Designing a minibinder against a Saccharothrix DUF4189 domain-containing protein

A proline, its ring held rigid between a valine and a tyrosine, marks the site studied here on a DUF4189 domain-containing protein from Saccharothrix. Around it lie strands, loops and a short helix. Nothing here is measured at the bench: all structures are computed, and each effect is judged from the predicted interface.

The target sequence is: MELVVGEGVGRIRTSGASGPNIFELTIASSGARIDASSLQCVDAEVAVCLVRGEVRGEVLGEVLVRRSGAWSRAQVPYLASGAYLALQDVNKDTVADVVAVQRACQAGADCSRWFAQVFSLTGGGGELGCTPVVRSAESLPGWPTVTPDPSDLRQCGA

The starting 65-residue binder is: MKKYNLEGFDAYLQFKQNVDDEFARHRVIFQDKETLKYYFADVILPKDATEEEIKEAYREAIEKQ

Structure prediction before any mutation:
Amino acid sequence: MELVVGEGVGRIRTSGASGPNIFELTIASSGARIDASSLQCVDAEVAVCLVRGEVRGEVLGEVLVRRSGAWSRAQVPYLASGAYLALQDVNKDTVADVVAVQRACQAGADCSRWFAQVFSLTGGGGELGCTPVVRSAESLPGWPTVTPDPSDLRQCGA
Amino acid sequence: MKKYNLEGFDAYLQFKQNVDDEFARHRVIFQDKETLKYYFADVILPKDATEEEIKEAYREAIEKQ
């Protein structure tokens, strides 16, 4: 897996049994800044790669998944308003999930509220849930690496 | 994320934040099925919004693109 970037343009080149493929990165055309550190991959039977890019203090992410030796783009990019987006197998199904840190703002522009939102990449890509809201990013599970436990997750917005 | 099939677009809703006890802000992510380009907009919806209310908000957001 090789990330190739330019101004406003991004590509990822995959390799495997079916030969190299090139995916145009849709987050780059949406203004995300991408560099060599943007790529995170988890190699497993179902392999997952996440490409991350910053847009106006938020992070936009695009996911590629390898199943049965073939790479495909997940249909939906992910947004992290708290500028943290990463892969972790939260629900222990051996397929990495997407962990997105979000910021919540209260009336009067108090944005010192944080939570992690977790999405599965299996079974139609459903939302696994959100952690409780905390008052600082340092209080997120496992900070500075955000590693929510499944028991921390509840319906988002509840 | 729940997928909504709209004429010419696939659309998805991602919770972003509560606005108050009744409303939440969501990021609408939609893809033009012909060009495959993604577009993003924020919408504010009631927390008990029906599927039809959500689809209407998506249509309005798409029309503004």

Each trial makes substitutions in the template, the best binder so far, which is initially the starting design.

Trial 1. Phe15Met + Asn18Ser + Tyr38Glu alters the binder's second and fourth strands. Phe15 rests against target Phe115, Cys156 and Gly157, and Asn18 against Gly157, while Tyr38 covers target Thr26 and Pro77 and hydrogen-bonds to the Gln75 backbone. After these substitutions, predicted affinity is about the same, and the template stays. Met15 meets target Gln102 and Phe115, Ser18 makes only glancing contact, and Glu38 hydrogen-bonds to target Thr26 and Ser30 while still touching Pro77. Bonds to these hydroxyl groups may compensate for the lost ring.

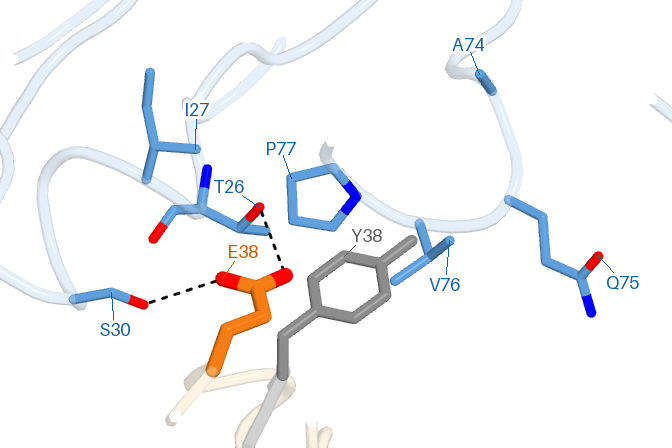
Tyr38Glu near target Thr26, Ser30 and Pro77, with the old side chain gray, the new one orange and target residues blue. These views use one predicted model apiece and draw its polar contacts as dashes; the text goes by what most predictions agree on, which may be fewer bonds.

Trial 2. Tyr12Arg + Phe15Met + Lys16Asn lies wholly in the second strand. Tyr12 leans on target Val76, Phe15 on the patch around target Phe115, and Lys16 grazes target Glu58 and Phe115. This binder performs like the template in the model and is not kept. Arg12 retains Val76 and adds a hydrogen bond to target Gln75, Met15 again meets Gln102 and Phe115, and Asn16 remains peripheral. Long side chains can apparently supply enough nonpolar surface to replace both rings.

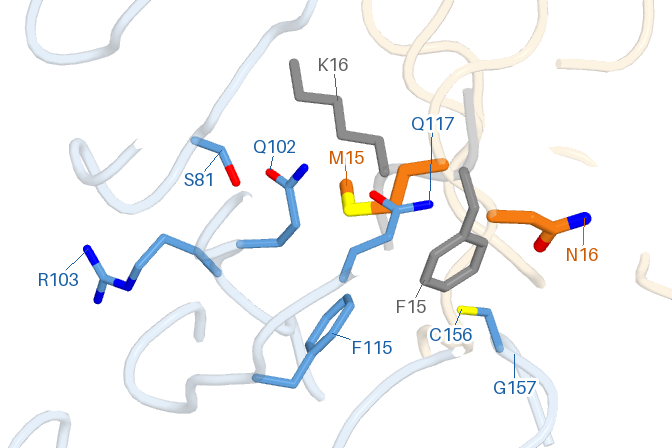
Phe15Met and Lys16Asn beside target Gln102, Phe115, Cys156 and Gly157.

Trial 3. Tyr12His + Arg27Met + Tyr38Lys replaces the tyrosines lying on target Val76 and Pro77, along with a third-strand arginine that forms a salt bridge with target Glu58 and touches Leu79. Set against the template, the variant is a weaker predicted binder and is dropped. The model cannot place it reliably, so the loss cannot be traced to particular contacts.

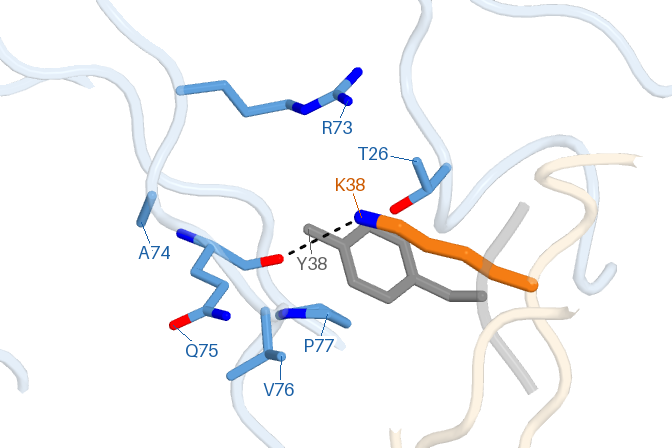
Tyr38Lys near target Thr26, Gln75 and Pro77.

Trial 4. The substitutions are Gln17Arg + Phe23Met + Lys47Ala. Gln17 sits against target Ala104 and hydrogen-bonds to the Cys105 backbone, Phe23 has no stable contact, and Lys47, in a loop, brushes target Gly157. It would seem that the combination leaves predicted affinity lower, so the template stands. No dependable pose emerges. Gln17 is the likeliest cause, being the only one of the three firmly engaged, although a change within the binder's fold is also possible.

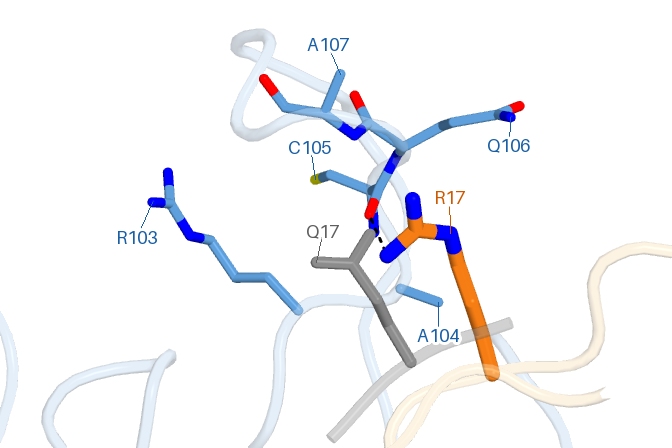
Gln17Arg beside target Ala104, Cys105 and Gln106.

Trial 5. Tyr38Val + Lys47Leu removes the ring over target Thr26 and Pro77 and the lysine near target Gly157. Computed affinity afterwards is essentially unchanged, and neither substitution is retained. Val38 still touches Pro77 and bonds through its backbone to target Ser30, whereas Leu47 makes no lasting contact. Nearby, binder Phe40 moves from target Leu60 to Val55. Position 38 thus appears not to require an aromatic ring.

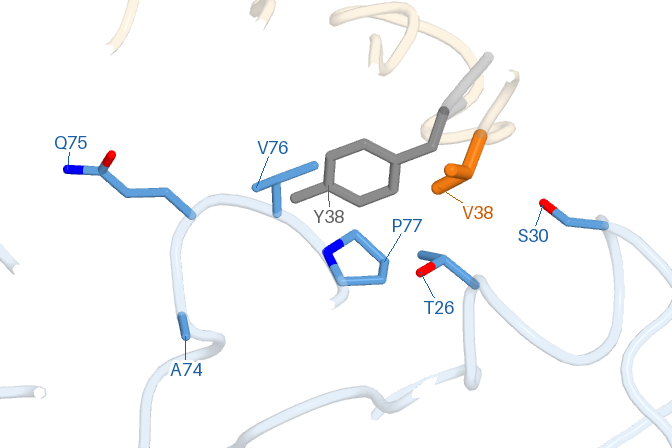
Tyr38Val near target Thr26, Ser30 and Pro77.

Trial 6. Tyr38Lys is made alone, replacing the side chain that touches target Thr26, Pro77 and the Gln75 backbone. The binder bearing it is predicted to underperform the template and is discarded. Its position on the target is uncertain, leaving no contacts to explain the result. This substitution could account for the loss in trial 3, yet the variants with glutamate and valine suggest that removing tyrosine is not the whole reason.

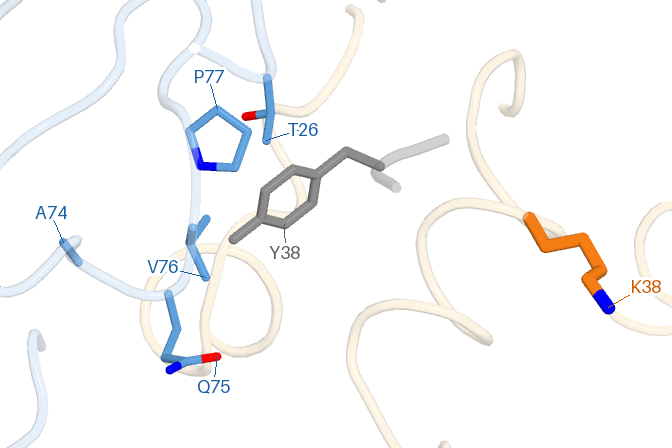
Tyr38Lys, with the variant laid onto the earlier design's pose, near target Thr26, Gln75 and Pro77.

Trial 7. Phe15His + Asn18Gln + Ile29Lys changes the binder's contacts with target Phe115, Gly157 and Pro77, respectively. The variant is modelled as a weaker binder than the template and is set aside. No convincing complex is obtained. Two hydrophobic side chains become polar or charged, which plausibly suits the phenylalanine and proline rings poorly, but the effects cannot be separated.

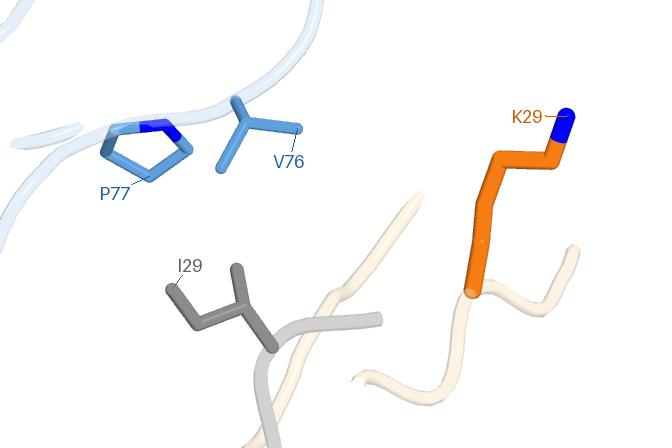
Ile29Lys, with the variant laid onto the earlier design's pose, beside target Val76 and Pro77.

Trial 8. Phe15Met + Arg27Trp replaces the ring against target Phe115 and the arginine paired with target Glu58. The pair appears to leave predicted affinity where it was, and the template remains. Met15 touches target Phe115, Gln117 and Cys156, while Trp27 lies against target Ser81. The salt bridge therefore seems dispensable in this setting, perhaps because the broad indole offers some packing in exchange.

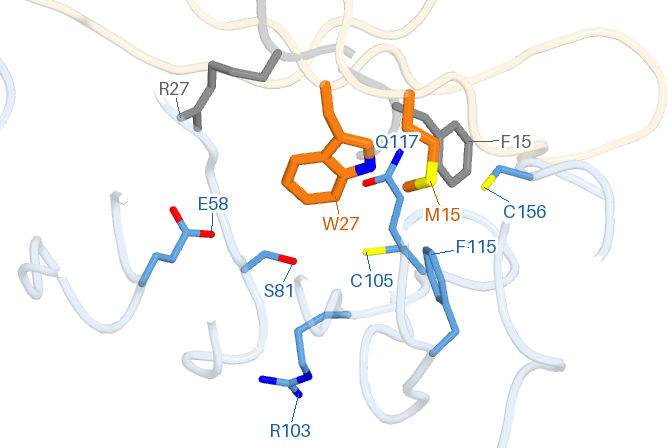
Phe15Met and Arg27Trp among target Glu58, Ser81, Phe115 and Gln117.

Trial 9. Lys16Gln + Lys47Glu exchanges two lysines, the first just reaching target Glu58 and Phe115 and the second target Gly157. Expected affinity after the exchange is about the same, and the template is unchanged. Gln16 skims the target around Ser81 and Gln102, and Glu47 finds no steady partner. Both positions probably lie too near the rim for their charges to matter much.

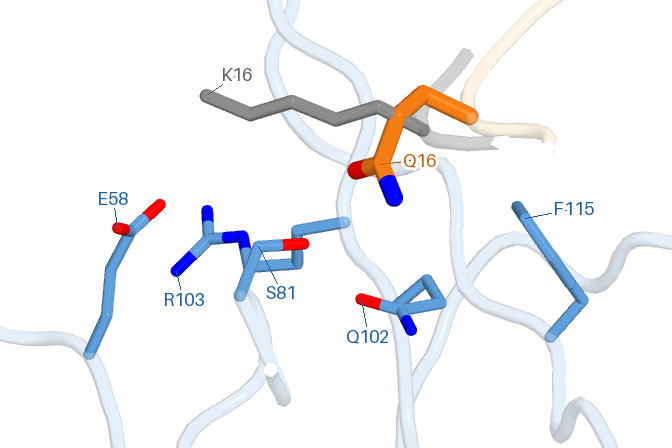
Lys16Gln near target Glu58, Ser81, Gln102 and Phe115.

Trial 10. Glu63Lys reverses a charge in the binder's helix, at a position without stable target contact. This binder is predicted to outperform the template by a large margin and becomes the new template. Lys63 does not engage the target either, but the interface adjusts. The backbone of binder Gln14 bonds to target Gln117, that of binder Val19 pairs with the target Ala107 backbone, and binder Phe15 leaves target Cys156 and Gly157 for Gln102. The Gln117 bond also appears in trials without a gain, so these contacts do not fully explain the result. An indirect effect of charge on the fold or its docking is possible.

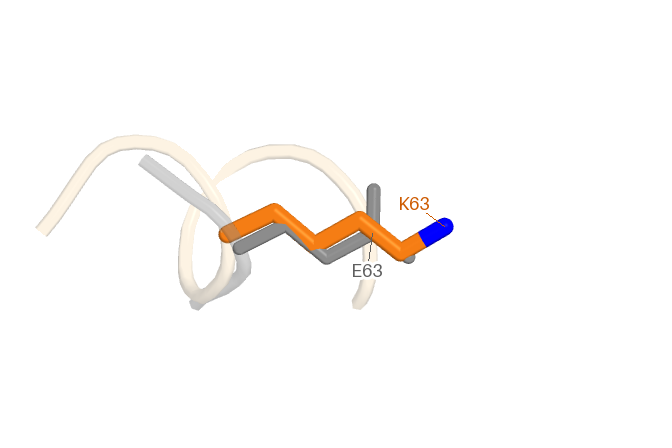
Glu63Lys, with the old binder laid onto the new pose and no target residue close enough to be drawn.

Trial 11. Gln14Leu + Arg27Tyr alters two central polar residues. Gln14 touches target Leu79, hydrogen-bonds to its backbone, and bonds through its own backbone to target Gln117; Arg27 pairs with target Glu58. Against the new template, the variant is a far weaker predicted binder and is rejected. It has no trustworthy pose. Leucine cannot form a side-chain hydrogen bond, and the earlier tolerance of an aromatic residue at 27 points tentatively to position 14.

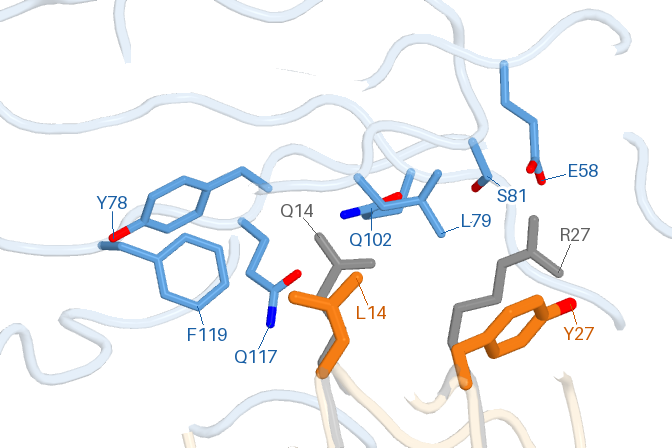
Gln14Leu and Arg27Tyr among target Glu58, Leu79 and Gln117.

Trial 12. In Gln14Lys + Phe15Ile + Arg25Leu, the glutamine at target Leu79 changes together with Phe15, which touches target Gln102, Phe115 and Gln117, and Arg25, which touches target Cys105 and bonds to the Arg103 backbone. The set appears to leave predicted affinity far lower and is not kept. Lys14 bonds to the target Pro77 backbone instead, Ile15 loses Gln102, and Leu25 keeps only Cys105. Binder Arg27 also abandons target Glu58 for Ser81 and the Arg103 backbone. The cost may be spread across this rearranged polar network.

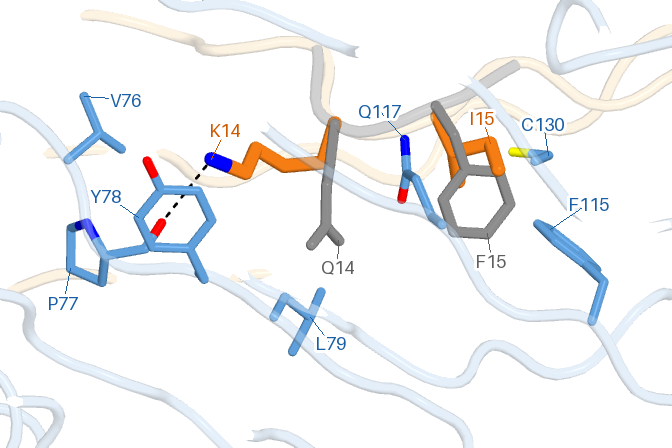
Gln14Lys and Phe15Ile near target Pro77, Leu79, Phe115 and Gln117.

Trial 13. Gln17Ile alone replaces the amide that lies along target Ala104 and Cys105 and bonds to the latter's backbone. After this substitution, computed affinity is lower, and the template stays. Ile17 touches only Ala104, and new packing by binder Ile29 and Tyr38 does not compensate. Together with trial 4, this suggests that the exposed target backbone prefers a neutral hydrogen-bonding partner of glutamine's reach.

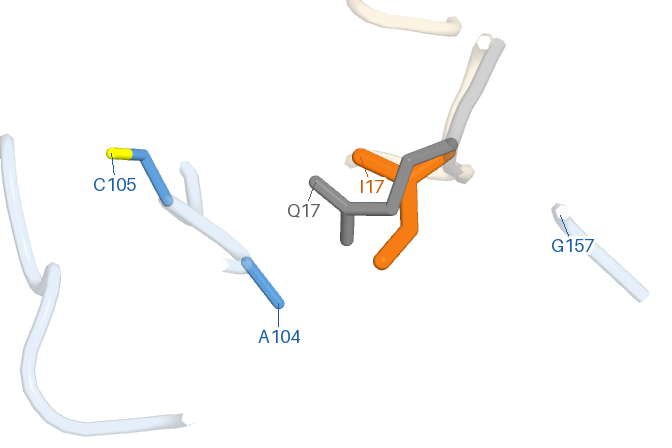
Gln17Ile beside target Ala104 and Cys105.

Trial 14. Gln14Asn + Tyr39His shortens the side chain bonded to the target Leu79 backbone and changes a fourth-strand residue with no steady target contact. The resulting binder outperforms the template in the prediction, and both substitutions are carried forward. Asn14 keeps the backbone bond to target Gln117 but gives up Leu79, and His39 remains unengaged. No new contact explains the gain. A compact amide may fit more easily, although His39 could equally act through the fold.

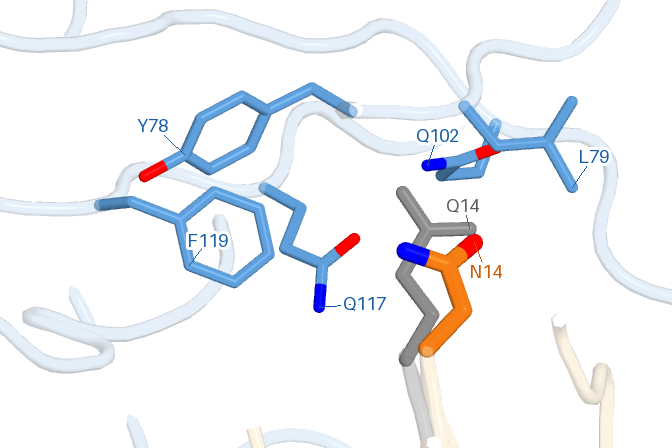
Gln14Asn near target Leu79, Gln117 and Phe119.

Trial 15. The substitutions are Lys16Arg + Tyr38Lys + Lys55Glu. Lys16 now grazes target Cys156 and Gly157, Tyr38 touches target Thr26 and Pro77 with a backbone bond to Ser30, and the helical Lys55 has no stable contact. The variant is a stronger predicted binder than the template and replaces it. Arg16 stays marginal and Glu55 unengaged, but Lys38 hydrogen-bonds to Thr26, keeps the Ser30 bond, and extends along target Ile27, Leu60 and Pro77. Binder Tyr12 and Gln31 also gain contact with Pro77. The lysine's nonpolar stem and polar tip seem suited to this mixed surface. Because the same substitution is unfavorable alone in trial 6, any benefit presumably depends on the accompanying or previously retained changes.

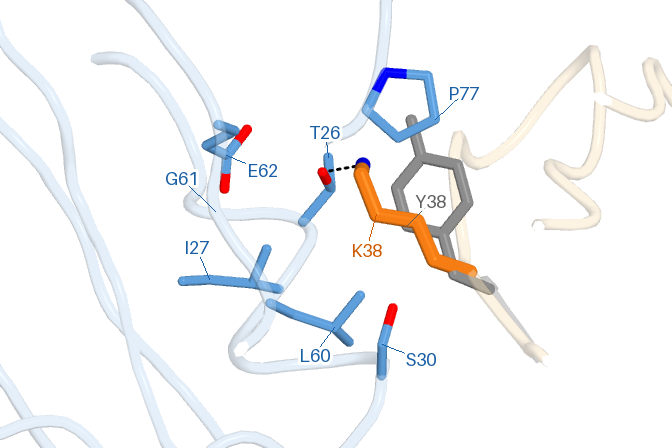
Tyr38Lys among target Thr26, Ile27, Ser30, Leu60 and Pro77.

Trial 16. Asn14Phe + Ile29Trp + Lys37Ala replaces the residue whose backbone bonds to target Gln117, the isoleucine lying on target Pro77, Tyr78 and Leu79, and a lysine touching target Ser30. It would seem that the combination leaves predicted affinity far lower, and it is discarded. Phe14 keeps its backbone bond and spreads from target Val76 to Leu79, Trp29 meets target Thr26, Val76 and Pro77, and Ala37 loses contact. The binder shifts, detaching its Gln17 from target Ala104 and Cys105 and bringing its Lys38 near the like-charged target Arg73. The two large rings probably crowd the center and displace contacts on either side.

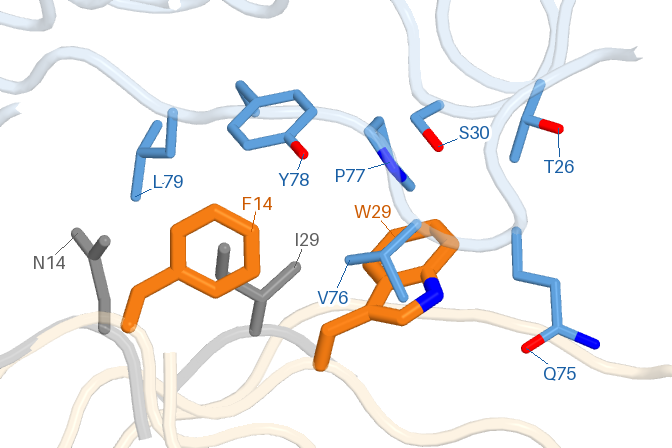
Asn14Phe and Ile29Trp around target Val76, Pro77, Tyr78 and Leu79.

The best design is the template from trial 15, carrying Gln14Asn + Lys16Arg + Tyr38Lys + Tyr39His + Lys55Glu + Glu63Lys. It has a confidently modelled interface and is predicted to bind far better than the starting design.

Its sequence is: MKKYNLEGFDAYLNFRQNVDDEFARHRVIFQDKETLKKHFADVILPKDATEEEIEEAYREAIKKQ

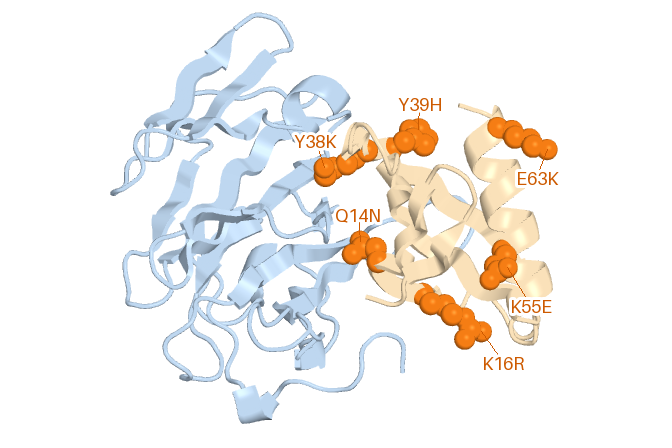
The whole final complex, with the target pale blue, the binder pale orange and side chains that differ from the start as orange spheres.

The predictions favor a binder whose strands cover the target from Val76 to Leu79 with nonpolar surface, supplied by Tyr12, a moderately sized Ile29 and the stem of Lys38, with Phe40 against target Val55, Leu60 and Leu79. Binder position 15 suits a hydrophobic side chain against target Phe115, either phenylalanine or, in the starting background, methionine. Neutral amides are favored at binder positions 14 and 17, with the clearest evidence for Gln17 and its bond to the target Cys105 backbone. Binder Arg27 pairs with target Glu58, though this appears replaceable, and lysine at binder position 38 suits target Thr26 only in the later background. Lys63 gives the largest predicted gain, despite lying outside the interface. The predictions disfavor isoleucine at binder position 17 and, on the weaker evidence of combined substitutions, hydrophobic or positively charged residues at 14 and a charged or very bulky residue at 29.